The target was the phosphocarrier protein HPr, from the Terrabacteria group: MYTEKIVIKNKTGLHARPASELVELSSKFQSEIILMVEDDDEVNAKSIISVLSGGIMPDTEVLLQVEGTDEKEAGAALSEFLHNLPD

The starting binder was this nanobody, numbered sequentially along its chain: EVQVVESGGGLVQPGGSLRLSCAASGFTSRERYLRMAWYRQAPGNQHERVAIITPLDRIDYPDSVKGRFTISRDNAKNTGYLQMNSLKSEDTAVYYCARARRGRRGLDDFAYWGQGTQVTVSS

Computed backbone of the complex, before any changes:
């Protein structure tokens, strides 16, 4: 399983266009892709409803968890995306 | 089948130390990262949380044990620990390991509990 702690640094967090782009990218991979937030809340990165409901604001720390046959490729792609979120 | 088993309890003198272990099995890879806690119960008292660690490695202790107790874990081994230093007679209790289940959000909302391990601090 690929895991990484990432701090969300863009101005909007995971809302609007960043949220839809995250879901679109995540949906290209076979792996399950989860952003774990405070208090065991899980955000399914393949579900736009889950991402928007997660309330991930600027400066939120998340635990990226990627598990599946393509987890190394997916983990690298999601890590790059999350570190380079547009404003 | 989920199992949670505490060990490392015993009899120690005041000022002594013990290290408790919490061995768990039956958890998925992701569930190993969920929050875990140590609770204690002395006879006639309610359960008291003495340490908690969250998925992002945030840790909290009540004032009664802060600076003396340290929670840690090894998620690869699915094992948690409680290092207890400078033990006092009031630390005498049964100590329980508590593990979260996916989809539970409350800080005290734990689904899996061990049988407990006795800690006795006596001269």
């Amino acid at each position: 399983m690929y895991t990484e702690k990432i701090v969300i640094k863009n101005k909007t967090g995971l809302h609007a266009r960043p949220a839809s782009e995250l879901v679109e990218l995540s949906s290209k991979f076979q792996s399950e892709i989860i952003l774990m937030v405070e208090d065991d809340d899980e955000v399914n990165a393949k579900s736009i409803i889950s991402v928007l409901s997660g309330g991930i604001m600027p400066d939120t720390e998340v635990l990226l968890q990627v598990e599946g046959t393509d987890e190394k490729e997916a983990g690298a792609a999601l890590s790059e995306f999350l570190h380079n979120l547009p404003d | 089948e989920v199992q949670v088993v505490e060990s490392g309890g015993g009899l120690v003198q005041p000022g002594g130390s013990l290290r408790l272990s919490c061995a768990a099995s039956g958890f998925t890879s992701r569930e190993r990262y969920l929050r875990m806690a140590w609770y204690r119960q002395a006879p006639g008292n309610q359960h008291e949380r003495v340490a908690i660690i969250t998925p992002l490695d945030r840790i909290d202790y009540p004032d009664s044990v802060k600076g003396r107790f340290t929670i840690s874990r090894d998620n690869a081994k699915n094992t948690g620990y409680l290092q207890m230093n400078s033990l006092k007679s009031e630390d005498t209790a049964v100590y329980y390991c508590a593990r979260a289940r996916r989809g539970r959000r409350g800080l005290d909302d734990f689904a899996y509990w061990g049988q407990g391990t006795q800690v006795t601090v006596s001269s």

Every structure and every effect on binding described here was predicted by computation, not measured.

## Mutant 1: D57→G + G106→S

Predicted binding was about the same after D57→G + G106→S. In the binder's CDR2, D57 had formed a salt bridge with target K5, which glycine gave up. Position 106 in CDR3 made no lasting contact before or after. The bridge therefore seemed dispensable, and the starting design was kept.

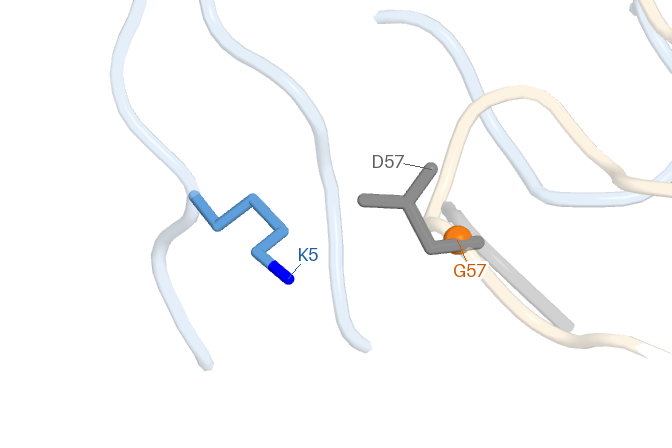
D57→G is shown beside target K5, with the old side chain in gray, the new residue in orange and the target in blue. Dashes in these pictures mark polar contacts in a single prediction; the text follows the consensus of the predictions, so the two can differ.

## Mutant 2: R58→H + R102→K

R58→H + R102→K left predicted binding essentially unchanged. In CDR2, H58 replaced a salt bridge to target E38 with hydrogen bonds to E38 and E61. In CDR3, K102 stayed against target E42 and formed a salt bridge with it, as did binder R30. These exchanges may have balanced out, and neither mutation was kept.

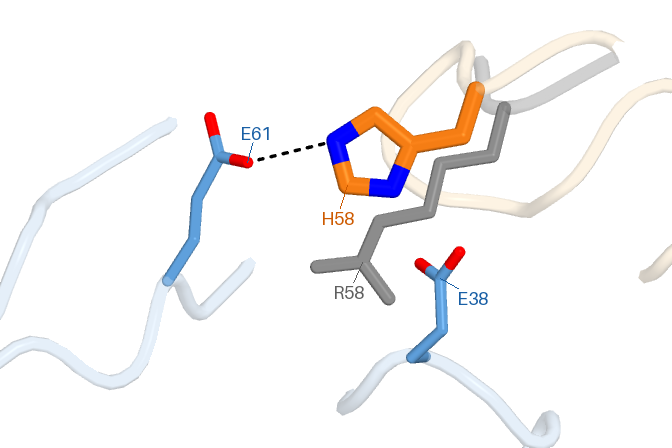
R58→H is shown with target E38 and E61.

## Mutant 3: R30→Y + R102→M

With R30→Y + R102→M, predicted binding was far weaker. R30 in CDR1 had paired with target E32 and lain against I34 and Q65, while binder R102 had rested on target E42. The mutant could not be placed reliably. Removing two positive charges opposite an acidic surface may have hurt, but neither mutation could be blamed alone.

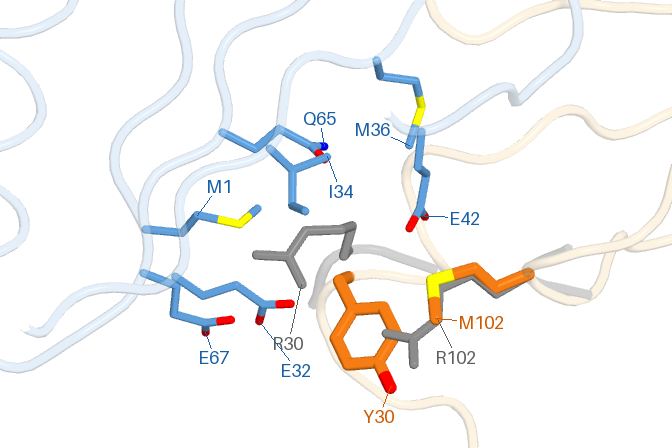
R30→Y + R102→M is overlaid on the earlier pose, with target M1, E32, I34, M36, E42, Q65 and E67.

## Mutant 4: R35→K

R35→K made little difference to the modelled interaction. Lysine at this CDR1 position kept the backbone hydrogen bond and packing with target D40 but lost the salt bridge. A new bridge between binder R102 and target E32 perhaps compensated. The starting sequence remained the best design so far.

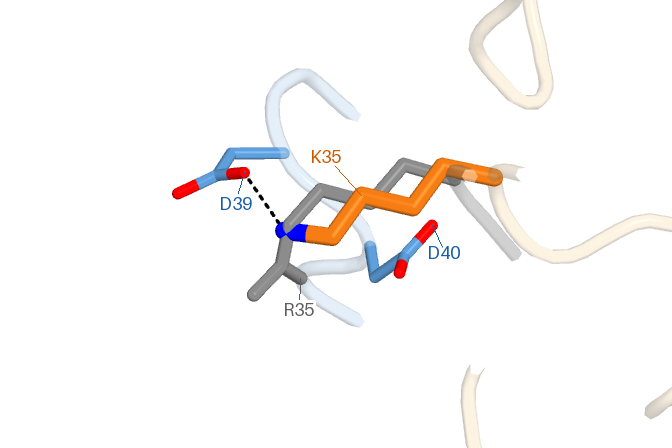
R35→K is shown with target D39 and D40.

## Mutant 5: P55→I + L56→N

P55→I + L56→N was computed to be highly unfavorable. In CDR2, P55 had sat against target M36 and D40, and L56 against target E61, V62 and L63. No dependable pose emerged for the mutant. Losing proline's rigidity, leucine's nonpolar surface or both could have spoiled the loop's fit.

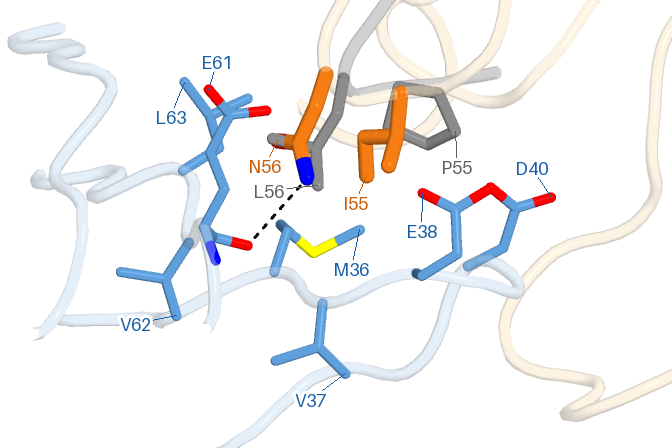
P55→I + L56→N is shown with target M36, V37, E38, D40, E61, V62 and L63.

## Mutant 6: Y33→N + R35→F

Y33→N + R35→F greatly reduced predicted binding. The ring of binder Y33 had covered target M1, T3 and L63, and binder R35 had paired with target D40. Together the mutations took a packing surface and a charge from CDR1. Either loss could have mattered, but the mutant's placement was too uncertain to tell.

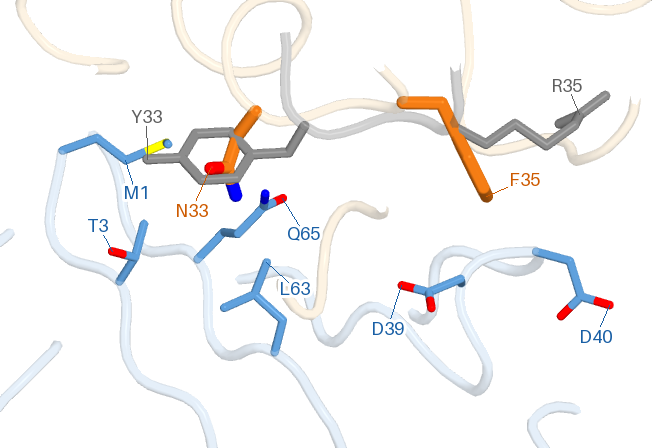
Y33→N + R35→F is shown with target M1, T3, D39, D40, L63 and Q65.

## Mutant 7: R30→F

Predicted binding was stronger with R30→F. Phenylalanine gave up the salt bridge to target E32 but packed across M1, E32, I34, Q65 and E67, while binder R102 took over the pairing with E32. The flat ring probably suited the methionine, the isoleucine and the carbon stems of their polar neighbors. This became the best design so far.

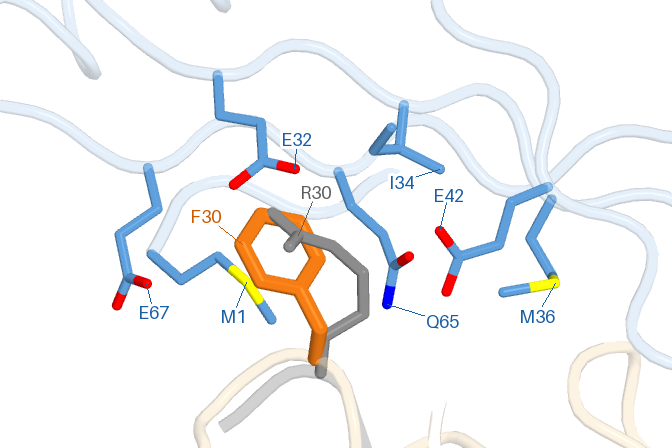
R30→F is shown with target M1, E32, I34, M36, E42, Q65 and E67.

## Mutant 8: P55→G + R102→P

Adding P55→G + R102→P to the F30 design made the modelled interaction weaker. G55 formed a backbone hydrogen bond to target D40 but lost proline's packing, and binder L56 came away from target E61 and V62. P102 only grazed target E42, where arginine had bridged both E32 and E42. Either set of losses could explain the decline.

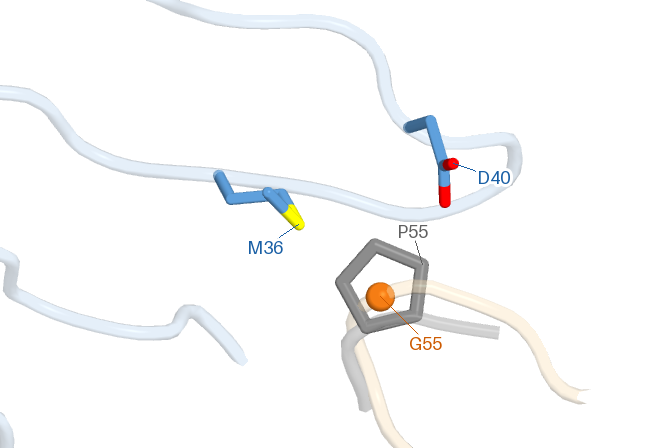
P55→G is shown with target M36 and D40.

## Mutant 9: F30→K + L107→R

F30→K + L107→R reduced predicted binding. K30 formed salt bridges with target E32 and E67 but no longer covered M1. In CDR3, R107 paired with target D39, which leucine had hardly reached. The added bridges apparently did not repay the loss of the ring, although a cost from R107 could not be excluded.

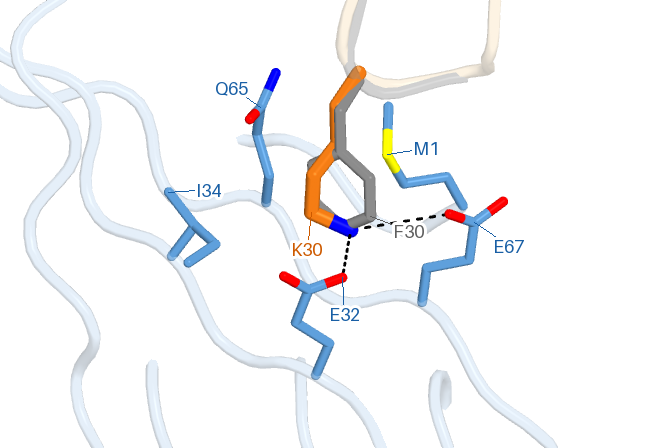
F30→K is shown with target M1, E32, I34, Q65 and E67.

## Mutant 10: R35→K + A100→N

R35→K + A100→N improved predicted binding. K35 kept the backbone hydrogen bond to target D40 and moved its salt bridge to D39. In CDR3, N100 hydrogen-bonded to target D40, which alanine had only brushed. Binder T54 also engaged target E38, and binder L56 gained target K5 while leaving V37.

R35→K alone had been neutral in the starting design, which suggested that N100 or the combination was responsible. Both mutations joined F30 in the best design so far.

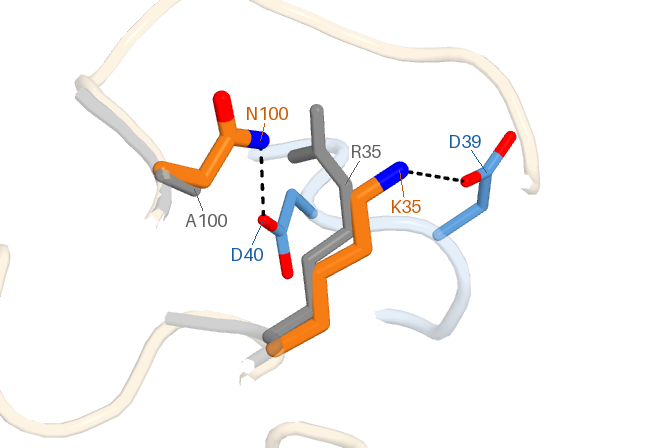
R35→K + A100→N is shown with target D39 and D40.

## Mutant 11: R102→P + R104→G

After R102→P + R104→G, the modelled interaction got much weaker. P102 lay against target E42 without arginine's salt bridges to E32 and E42, while binder position 104 made only glancing contact either way. New backbone hydrogen bonds appeared elsewhere, but probably could not offset the loss of two CDR3 charges or a change in loop shape.

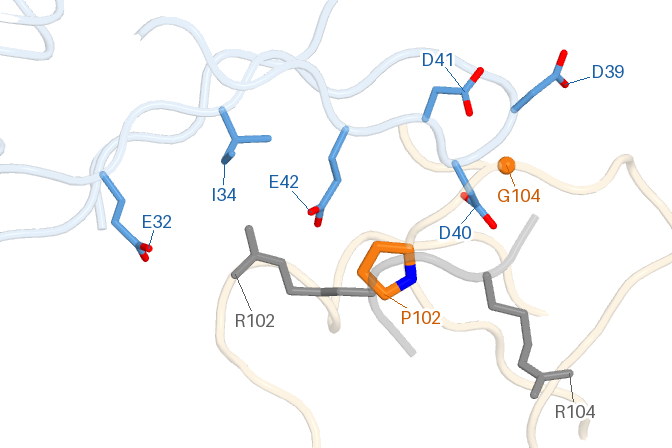
R102→P + R104→G is shown with target E32, I34 and D39 through E42.

## Mutant 12: L56→Q

L56→Q was computed to be unfavorable. Leucine had fitted among target K5, E38, E61, V62 and L63. Glutamine hydrogen-bonded to the target's M36 backbone but packed only against E61 and V62. Binder T54 and P55 also lost their holds on target E38 and D40, respectively, suggesting that leucine helped seat the whole loop.

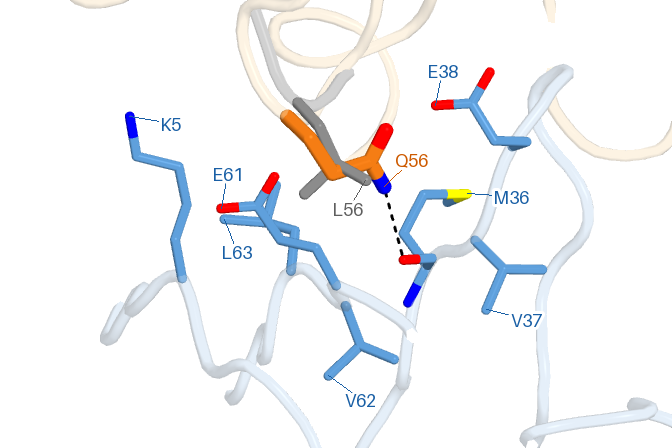
L56→Q is shown with target K5, M36, V37, E38, E61, V62 and L63.

## Mutant 13: L56→W

Predicted binding was weaker with L56→W. Tryptophan reached target I6 and V7 and hydrogen-bonded to E61, but left E38 and L63. Binder T54 and P55 lost the same contacts as with glutamine. The site thus appeared to need leucine's size and shape, beyond simply a hydrophobic side chain.

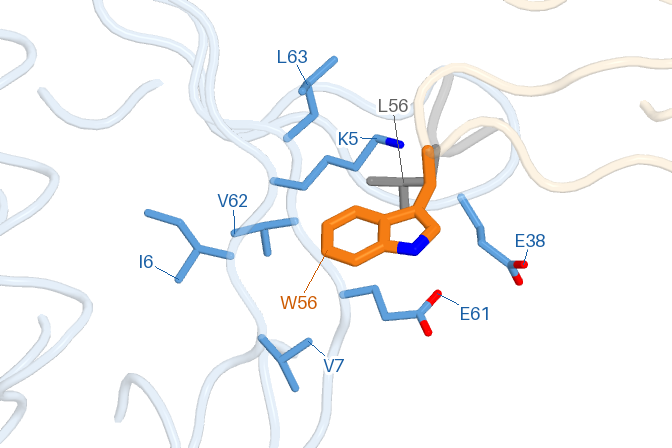
L56→W is shown with target K5, I6, V7, E38, E61, V62 and L63.

## Mutant 14: F30→R

The reversion F30→R sharply reduced predicted binding. Arginine regained its salt bridge to target E32 and touched M1, I34 and Q65, but not E67. Binder S29 and T54 lost their hydrogen bonds, and binder L34 left target M36. The ring may therefore have steadied contacts well beyond its own.

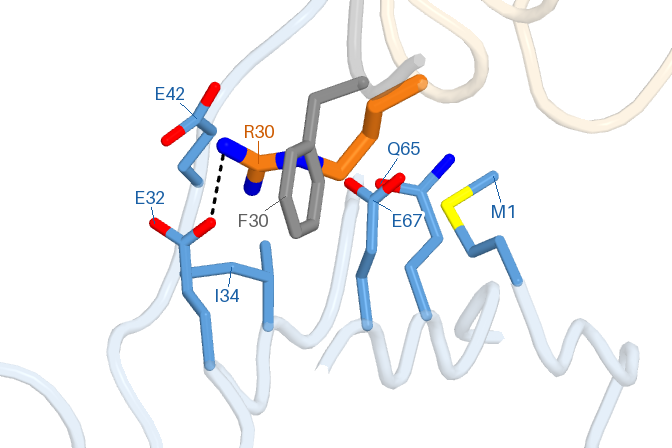
F30→R is shown with target M1, E32, I34, E42, Q65 and E67.

## Mutant 15: N100→H

N100→H made the modelled interaction far weaker. Histidine still hydrogen-bonded to target D40 and even packed against it, so its own contacts did not explain the drop. Its bulk may have shifted the binder, since T54 lost its contacts with target E38 and binder R105 its packing against target D41.

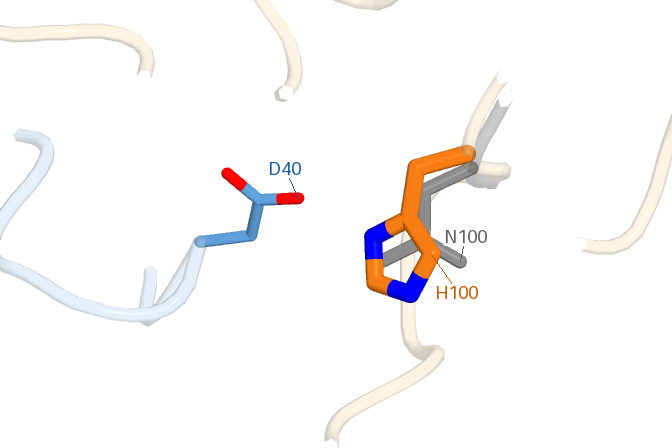
N100→H is shown with target D40.

## Mutant 16: S29→V

With S29→V, predicted binding was about unchanged. Serine in CDR1 had touched target M1 and hydrogen-bonded to E67, whereas valine rested against both. Packing seemed an even trade for the hydrogen bond, and S29 was retained.

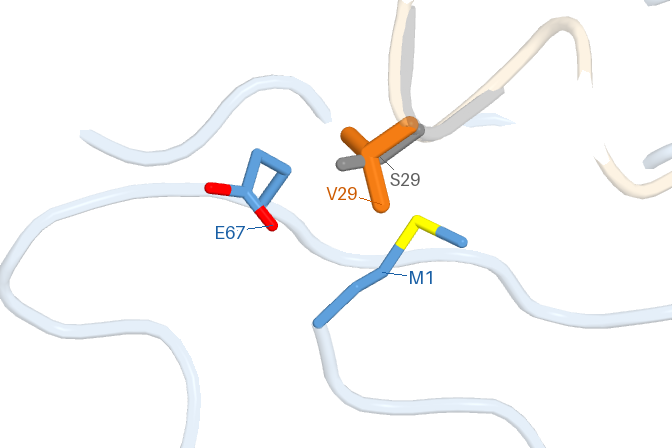
S29→V is shown with target M1 and E67.

## Mutant 17: N100→F

N100→F was computed to be strongly unfavorable. Phenylalanine could not replace the hydrogen bond to target D40 and found no stable contact. Binder K35 gained a salt bridge to target D40, but binder R102 lost its bridge to target E32. Taken with histidine, this suggested that position 100 needed to be both compact and polar.

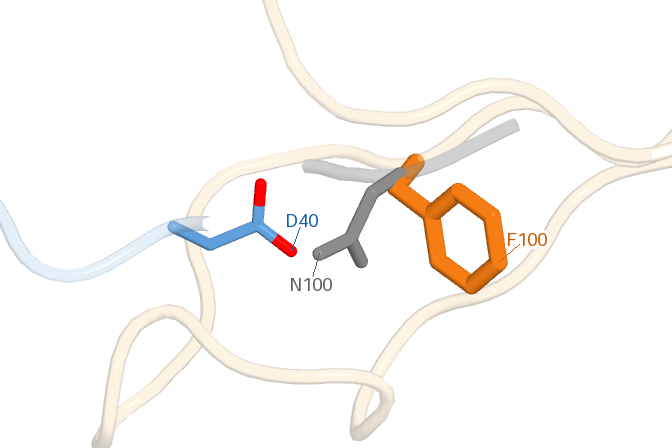
N100→F is shown with target D40.

## Mutant 18: S29→R + K35→M

S29→R + K35→M weakened predicted binding. R29 formed a salt bridge with target E67. M35 kept the backbone hydrogen bond to target D40 but could only pack against D39, and some CDR2 packing was lost. Removing a charge beside this acidic loop was a plausible cause, though neither mutation was tested alone.

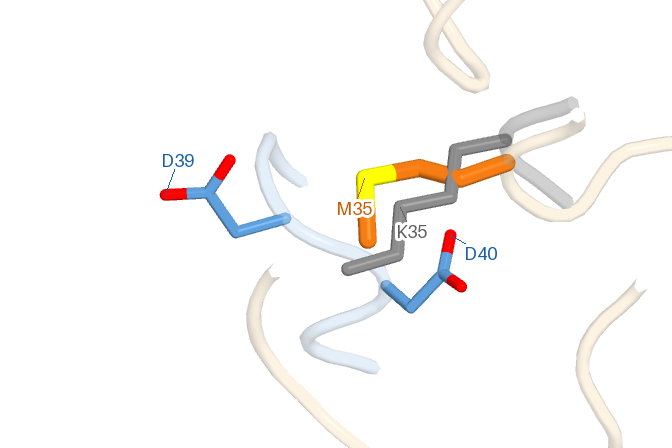
K35→M is shown with target D39 and D40.

## The final design

The best design overall carried R30→F + R35→K + A100→N. Its predicted binding was far stronger than that of the starting design, and its interface was modelled with confidence.

Its sequence was: EVQVVESGGGLVQPGGSLRLSCAASGFTSFERYLKMAWYRQAPGNQHERVAIITPLDRIDYPDSVKGRFTISRDNAKNTGYLQMNSLKSEDTAVYYCARNRRGRRGLDDFAYWGQGTQVTVSS

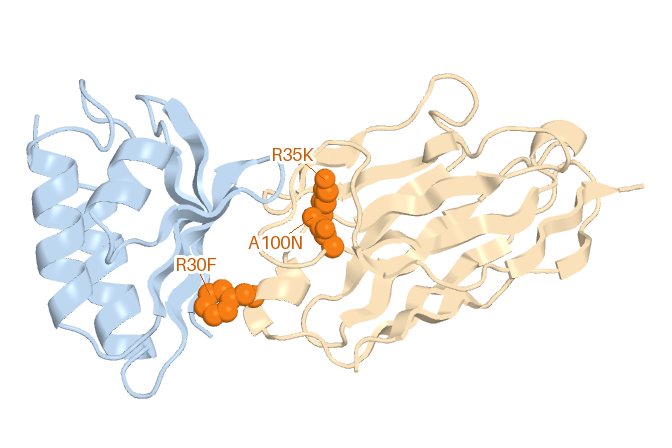
The whole final complex is shown with the target in pale blue, the binder in pale orange and the side chains that differ from the start as orange spheres.

## What this target wanted from a binder

The predictions favored close, mostly nonpolar packing on the target's strands. Phenylalanine at binder position 30 suited the patch around target M1, I34 and Q65, and leucine at 56 suited the stretch from target E61 to L63. Binder Y33 and P55 added packing, although each was only changed alongside another residue.

At the target's acidic D39 and D40 loop, the predictions favored a positive side chain at binder position 35 and a compact hydrogen-bond donor, asparagine, at 100. A positive charge at binder position 102 appeared to suit target E32 and E42. Binder positions 29, 57, 58 and 106 each tolerated a substitution.

The changes to avoid, by these predictions, were replacing F30 with a charged residue, making position 56 polar or oversized, and putting a ring at 100. Every mutant that removed the charge at 35 or 102 also had weaker predicted binding, though always with a second mutation present.